The starting design is a nanobody whose three binding loops, CDR1 to CDR3, all rest on a DUF4136 domain-containing protein from Nitrosomonas. Every structure and outcome here is a computed prediction, and none comes from an assay.

Target: MTIRKLTLVFVYTALLGMMAGCASFDRVAVTKFEPTRTDANAQFFKFTAFADAAYPLTSEEAERIRIDWLETWLRDNNYDAKRYEVISRVPVLRKKGVFGDIYDIFYEVRVAK

Starting design: QVQLQESGGGLVQAGGSLRLSCAVSGSSVRILTIDWYRQAPGKQRELVASLNSKGNTYYADSVKGRFTITRDNAKNTVYLQMNSLKPEDTAVYYCHADTYDRSGSGGYNYYWGQGTQVTVSS

This is the structural model for those sequences.
């Protein structure tokens, strides 16, 4: 938690409540993509995303957006975004709210070598 | 980290108006909601108004039609305009934010301001 990219643009985008003018900017702002382990056959990642009223947990459209964010992370890290497997998806309730509930969503992702 | 600083509280006569400000500063995070809560002596803290990132608003029934939550993105500030104030509105008012950021094991966080006193005399 200690070191972050501190940008006024990131805060302004969130505070403005506007639709993102750049999907890759929102991806960097609200998701995390990190390697976890590797074995002889695959590299594994943890992908963290979220759900709220704007991106509901059970919305098919919201899930397509979350998956597009994951695929962009894979491409940006030189992995084939067509050769991955989501091996788990775990939503965790963080806050009940007047606009809908807020979740973290944890994905475990496998990419064949 | 996010810091929230309230201002604009004070003493006002019933029927009067007051505008509270919540200045938002600190680390780059996604703000999911900015909320105003209030707590009167001996009572539980209650949600008064909320504004989400899409511009949707929520108001408690006790303040609907009298209070308006707005934001000024250029100043990173959220306001609570309080009109037709009643003695029952006397409370400490707190700014609160739900946030999402990409650090740590989870992305969800929340922050409270220190509060500002509003006193409505009859």
């Amino acid at each position: 938690m200690t070191i972050r990219k501190l940008t006024l643009v990131f805060v302004y985008t969130a505070l403005l409540g506007m639709m993102a003018g750049c999907a890759s900017f929102d991806r960097v702002a609200v998701t995390k993509f990190e390697p976890t382990r590797t074995d002889a056959n695959a590299q594994f990642f943890k992908f963290t995303a979220f759900a709220d009223a704007a991106y509901p947990l059970t919305s098919e459209e919201a899930e397509r957006i979350r998956i597009d964010w994951l695929e962009t992370w894979l491409r940006d890290n030189n992995y084939d975004a067509k050769r991955y497997e989501v091996i788990s998806r775990v939503p965790v309730l963080r806050k009940k709210g007047v606009f809908g509930d807020i979740y973290d969503i944890f994905y475990e992702v496998r990419v064949a070598k | 980290q996010v810091q929230l600083q309230e201002s604009g509280g004070g003493l006002v006569q019933a029927g009067g108006s007051l505008r509270l400000s919540c200045a938002v500063s600190g680390s780059s995070v996604r703000i999911l909601t900015i909320d105003w809560y209030r707590q009167a002596p001996g009572k539980q803290r209650e949600l008064v108004a909320s504004l989400n990132s899409k511009g949707n608003t929520y108001y408690a029934d006790s303040v609907k039609g009298r209070f308006t939550i707005t934001r000024d993105n250029a100043k990173n500030t959220v306001y609570l305009q309080m009109n037709s104030l009643k003695p029952e509105d006397t409370a400490v008012y707190y700014c609160h934010a739900d946030t999402y950021d990409r650090s740590g094991s989870g992305g969800y966080n929340y922050y409270w301001g220190q509060g500002t006193q509003v006193t409505v005399s009859s």

Numbering runs sequentially along each chain, without an antibody scheme. CDR2 gathers around the target's Val98–Phe99 loop, CDR1 touches target Val30 and Phe50, and CDR3 stretches from a short target helix across neighbouring strands. Each mutant carries swaps in the binder and is compared with the parent sequence, the best design so far.

The first mutant combines Ser27Glu, Tyr58Glu and Tyr108His. Ser27 has no steady contact, Tyr58 lies against target Val98 and Phe99, and Tyr108 against target Arg94, Lys95 and Ile102. True or false: the mutant is predicted to bind less tightly.

Result: True, by a wide margin, and no reliable pose emerges. Losing both tyrosines plausibly strips away packing, but the swaps cannot be judged separately.

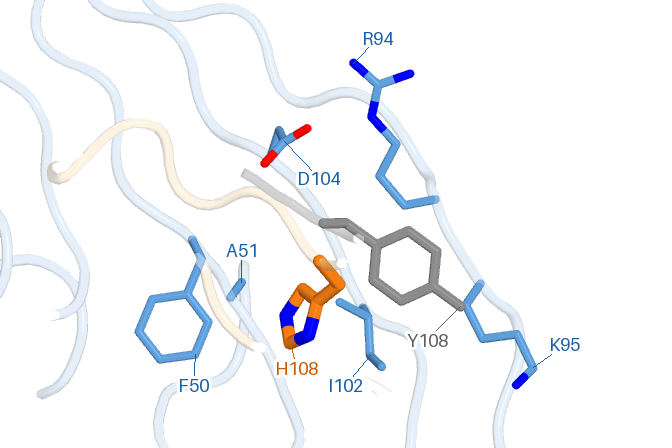
Tyr108His is overlaid on the parent pose near target Arg94, Lys95 and Ile102, with the old side chain gray, the new one orange and target residues blue. Throughout, dashed lines are the polar contacts of just the one model drawn; the discussion ignores those that don't recur across predictions.

In CDR3, Asp98 forms a salt bridge with target Lys95 and touches target Ile102. Would dropping Asp98Tyr from the panel mean missing a better binder?

Result: No, predicted binding falls steeply and the pose becomes uncertain. A bulky, neutral ring probably cannot replace the charge pair.

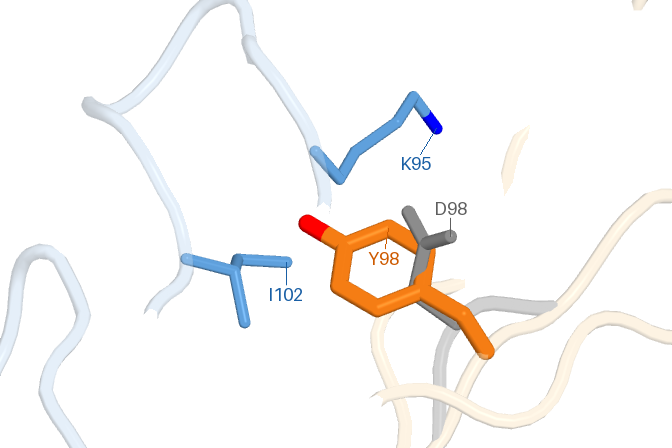
Asp98Tyr is overlaid on the parent pose beside target Lys95 and Ile102.

Ser50 and Asn56 flank target Phe99, while Arg102 hydrogen-bonds to the backbone of target Val28. Do Ser50Arg, Asn56Asp and Arg102Lys together make a better or a worse binder?

Result: A far worse one, as modelled, with no dependable placement. New charges beside the greasy Phe99 ring are a possible cause.

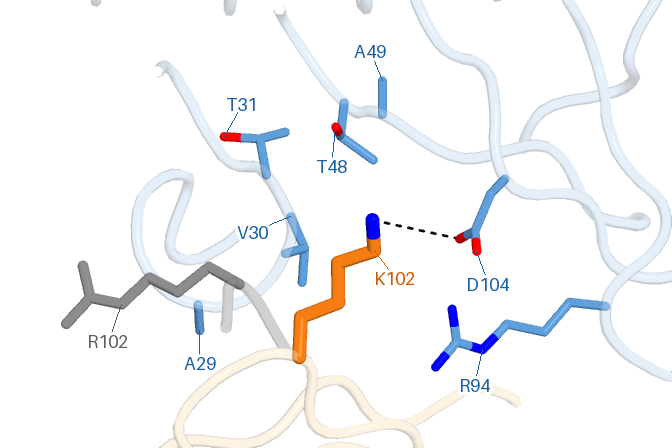
Arg102Lys is shown with target Ala29, Val30 and Thr31.

Arg30, in CDR1, leans on target Val30. True or false: Arg30Lys lowers predicted affinity.

Result: False, it rises, and this mutant becomes the parent sequence. Lys30 keeps the Val30 contact and adds a salt bridge to target Asp26, which may explain the gain.

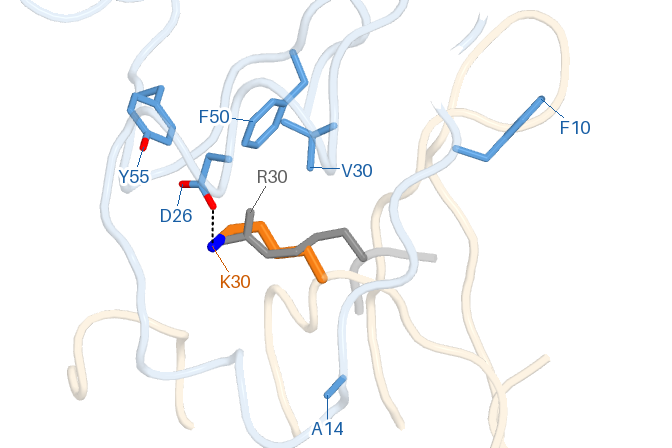
Arg30Lys is shown with target Asp26 and Val30.

Next come Asp98Glu, Arg102Gly and Ser105Ile, all in CDR3. Asp98 pairs with target Lys95, Arg102 bonds to target Val28 and Lys32, and Ser105 only grazes the surface. Would skipping this mutant lose an improvement?

Result: No, expected binding is much weaker, with no trustworthy pose. Glycine removes an anchoring side chain and glutamate lengthens a charge pair, though neither is tested alone.

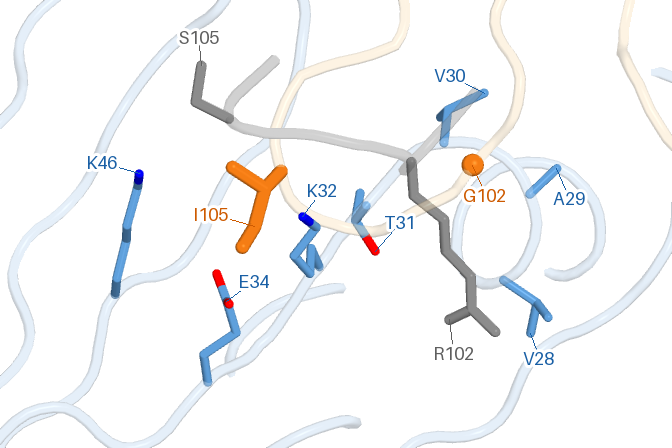
Arg102Gly and Ser105Ile are overlaid on the parent pose near target Val28, Thr31, Lys32 and Lys46.

Asp101, also in CDR3, just brushes target Ala29. Does Asp101Met help or hurt?

Result: It hurts badly in the prediction, leaving the pose unresolved. So faint a contact does not explain this, although aspartate might support the loop's shape.

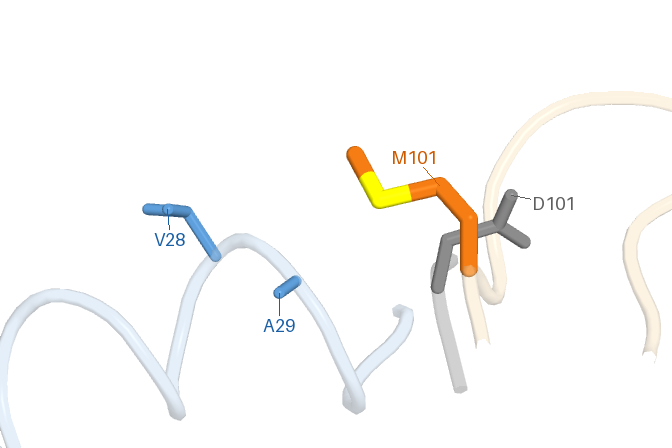
Asp101Met is shown beside target Val28 and Ala29.

Ser50, in CDR2, sits against target Phe99. True or false: Ser50Ile weakens modelled binding.

Result: True, severely, and no convincing complex forms. Isoleucine suits an aromatic neighbour chemically, so lack of room is the likelier problem.

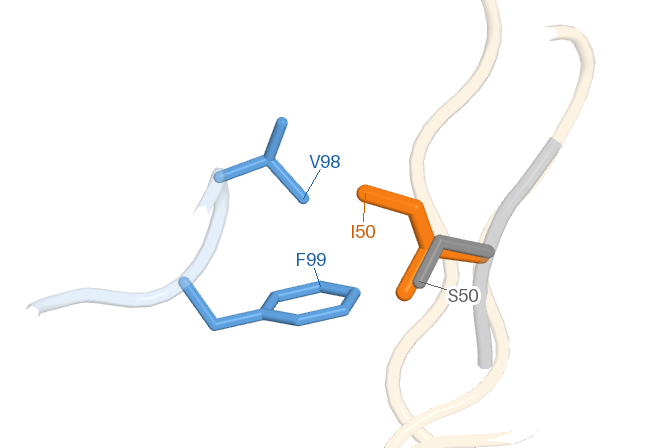
Ser50Ile is overlaid on the parent pose beside target Val98 and Phe99.

Consider Lys54Leu, Asn56Ser and Tyr100Phe together. Lys54 touches target Ala54, and Asn56 touches target Phe99. Tyr100 rests on target Val30 and Phe50 and hydrogen-bonds to target Asp104. Would discarding this mutant mean missing a better binder?

Result: Yes, predicted binding improves, and all three swaps join the parent sequence. Leu54 and Ser56 keep the same partners. The pose shifts, and Phe100, lacking the hydroxyl, gives up Asp104 but spreads over target Val30 to Lys32 and Thr48 to Phe50. Binder Gly106 and Tyr108 gain backbone hydrogen bonds, while Lys30 loses its salt bridge. Better nonpolar packing may be responsible, but no single swap can take the credit.

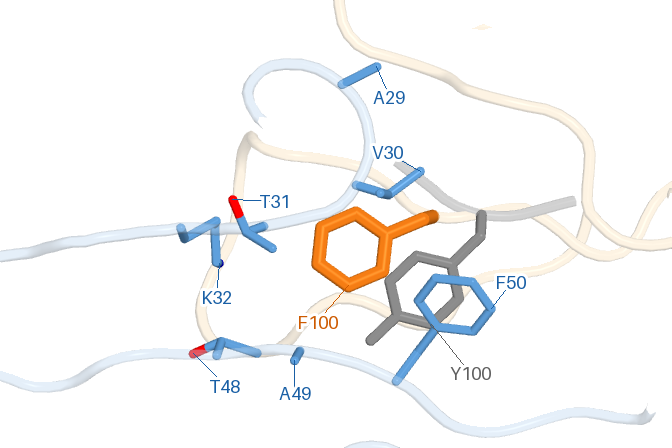
Tyr100Phe is shown among target Val30, Thr31, Thr48, Ala49 and Phe50.

Ser56 now touches target Phe99, Arg102 bonds to the backbone of target Val28 and Thr31, and Tyr108 covers target Arg94, Lys95 and Ile102. Is a mutant with Ser56Leu, Arg102Thr and Tyr108Asn better or worse?

Result: Much worse by prediction, with no settled pose. The shorter CDR3 side chains probably cannot reach their partners, and leucine may also contribute.

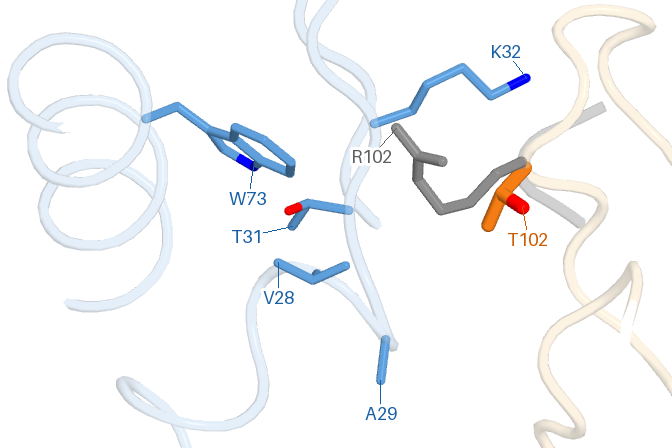
Arg102Thr is shown near target Val28, Ala29, Thr31 and Lys32.

Tyr58, in CDR2, lies against target Val98 and Phe99. True or false: Tyr58Leu is expected to bind less tightly.

Result: True, far less. Leucine reaches both residues, but the pose moves. Binder Asp98 loses target Ile102, and Phe100 loses target Thr31 and Lys32. Tyrosine may help position the whole nanobody.

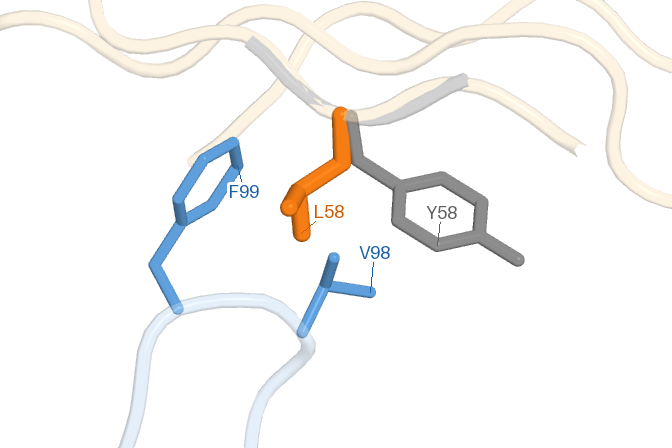
Tyr58Leu is shown beside target Val98 and Phe99, with the old binder overlaid on the new pose.

Tyr58Phe removes only the hydroxyl from that same residue beside target Val98 and Phe99. Would setting it aside forfeit a better binder?

Result: No, computed binding drops sharply and no reliable pose remains. A ring alone seems insufficient, though the contacts do not reveal what the hydroxyl contributes.

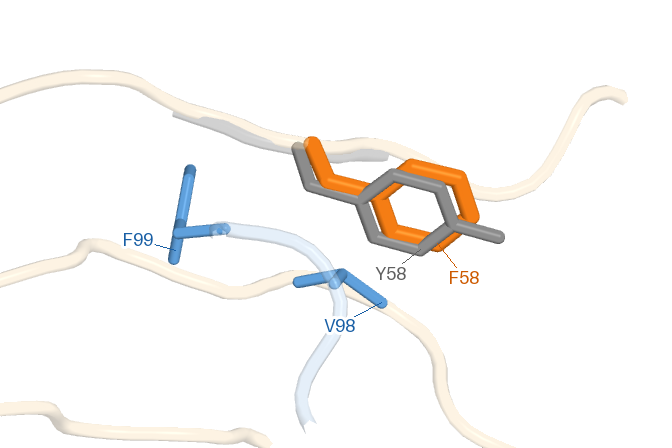
Tyr58Phe is overlaid on the parent pose beside target Val98 and Phe99.

Lys30 touches target Phe25 and Val30, Ser53 in CDR2 also meets Phe25, and the Gly104 backbone in CDR3 bonds to target Lys32. Do Lys30Asp, Ser53Asn and Gly104Thr improve or weaken the binder?

Result: They greatly weaken predicted binding. Asn53 gains a hydrogen bond to target Asp52, but Asp30 and Thr104 make no lasting contact, and binder Leu32 leaves target Phe50. The losses apparently outweigh the new bond.

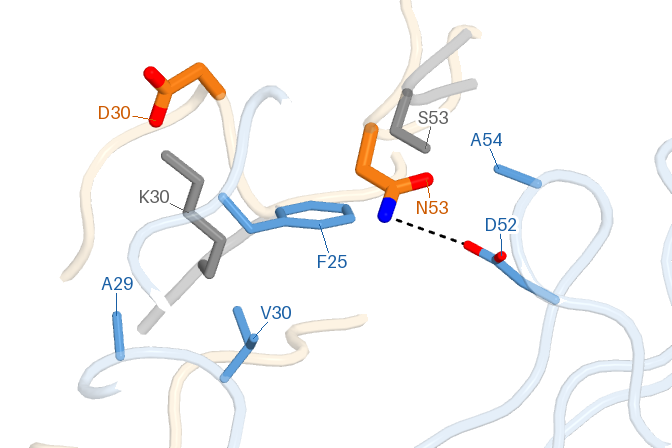
Ser53Asn and Lys30Asp are shown with target Phe25, Val30 and Asp52.

Thr33, in CDR1, borders target Phe99. True or false: Thr33Trp reduces predicted affinity.

Result: True, and by a lot. Tryptophan touches more, reaching target Lys95, Gly97 and Ile102 as well, yet Arg102 loses its bond to target Thr31. The large ring may disturb the fit nearby.

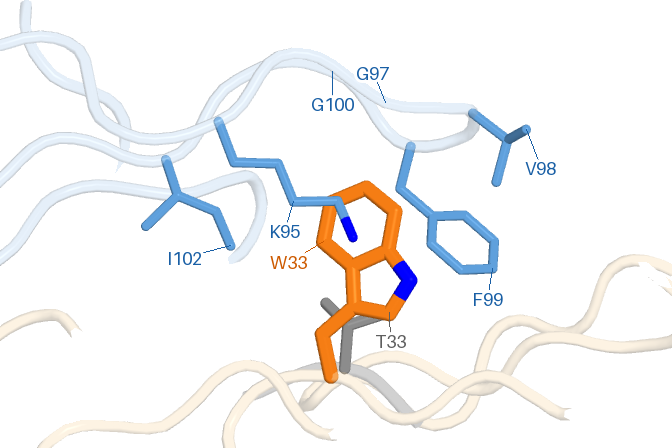
Thr33Trp is shown among target Lys95, Gly97, Phe99 and Ile102.

Arg102 hydrogen-bonds to the backbone of target Val28 and Thr31 and rests on target Ala29 and Lys32. Would omitting Arg102Lys, now on its own, mean missing an improvement?

Result: No, modelled binding is about the same, so arginine stays. Lysine keeps both bonds, suggesting that either long, positive donor serves here. This also points toward the CDR2 swaps in the earlier Arg102Lys mutant, though the parent differed.

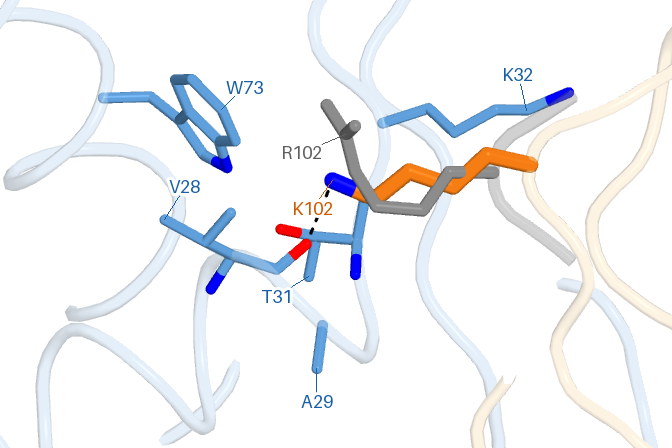
Arg102Lys is shown beside target Val28, Ala29, Thr31 and Lys32.

Ser56 sits beside target Phe99. Does Ser56Phe give a better or a worse binder?

Result: A worse one, as predicted. The new ring still meets Phe99, but Phe100 and Arg102 stop packing against target Lys32, although Arg102 gains a backbone bond there. Extra bulk may nudge CDR3 out of its best fit.

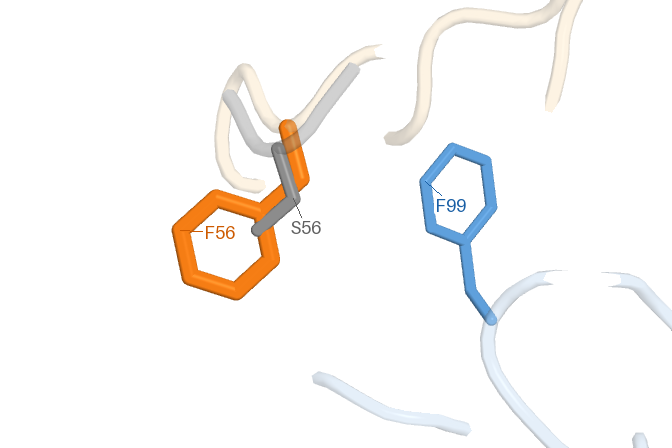
Ser56Phe is shown next to target Phe99.

Ser53 rests against target Phe25. True or false: Ser53Thr loosens predicted binding.

Result: False, it tightens, and the swap enters the parent sequence. Thr53 only skims target Asp52 and Ala54, but neighbouring Leu54 now reaches target Ala53. The benefit may be indirect, with the branched side chain settling CDR2.

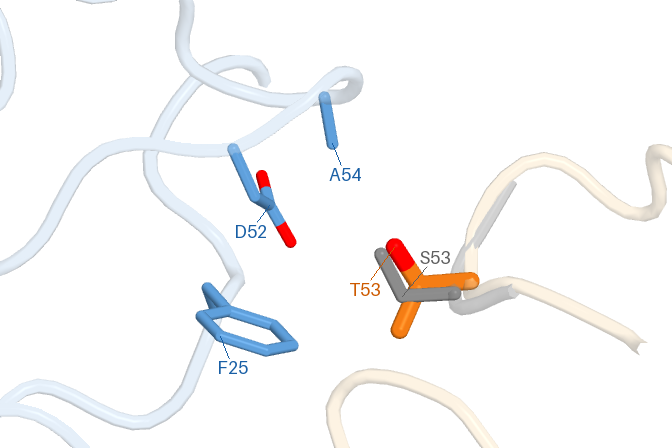
Ser53Thr is shown with target Phe25, Asp52 and Ala54.

Ser50 still lies against target Phe99. Would leaving out Ser50Trp mean missing a better binder?

Result: No, expected binding is far poorer, with no credible pose. As with arginine and isoleucine, the side chain is probably too large for this spot.

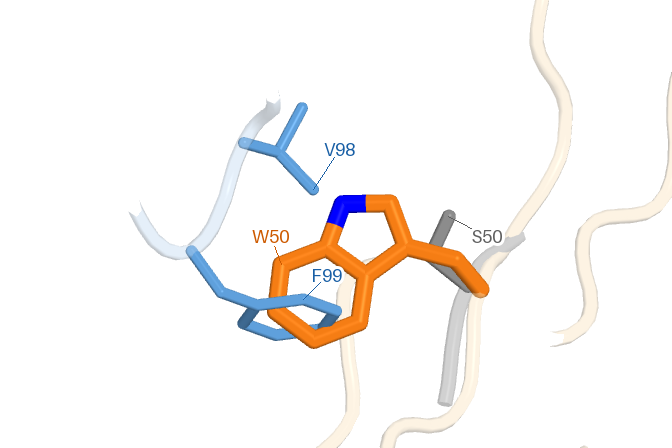
Ser50Trp is overlaid on the parent pose beside target Val98 and Phe99.

The best design overall carries Arg30Lys, Ser53Thr, Lys54Leu, Asn56Ser and Tyr100Phe. It is predicted to bind far better than the start, with a confidently modelled interface.

Final design: QVQLQESGGGLVQAGGSLRLSCAVSGSSVKILTIDWYRQAPGKQRELVASLNTLGSTYYADSVKGRFTITRDNAKNTVYLQMNSLKPEDTAVYYCHADTFDRSGSGGYNYYWGQGTQVTVSS

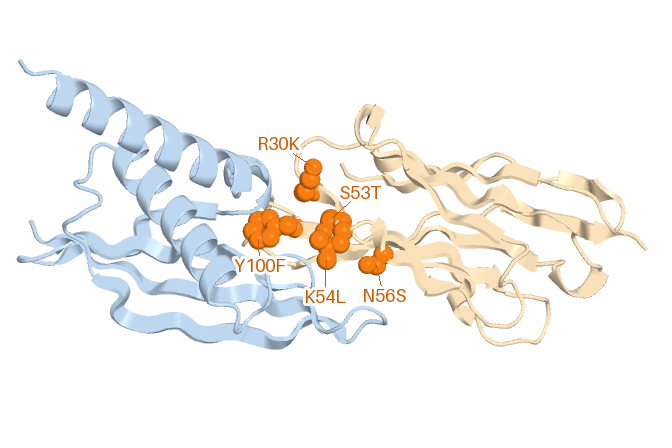
The whole final complex shows the target in pale blue, the binder in pale orange and side chains that differ from the start as orange spheres.

Around the target's Val98–Phe99 loop, the predictions favor tyrosine specifically at binder position 58 and small polar residues at 33, 50 and 56. In CDR3 they favor Asp98 opposite target Lys95 and a long, positive donor at 102 for the backbone of target Val28 and Thr31. Lysine at 30 and threonine at 53 each help on their own. Judged only in combinations, the favored choices also include Phe100 over target Val30 and Phe50, Leu54 against target Ala53 and Ala54, Gly104 beside target Lys32, and Tyr108 across target Arg94, Lys95 and Ile102.

The predictions argue against crowding target Phe99, removing the Asp98 charge pair or putting methionine at 101. More contact at one position can cost fit elsewhere, and even a residue that hardly touches the target can matter.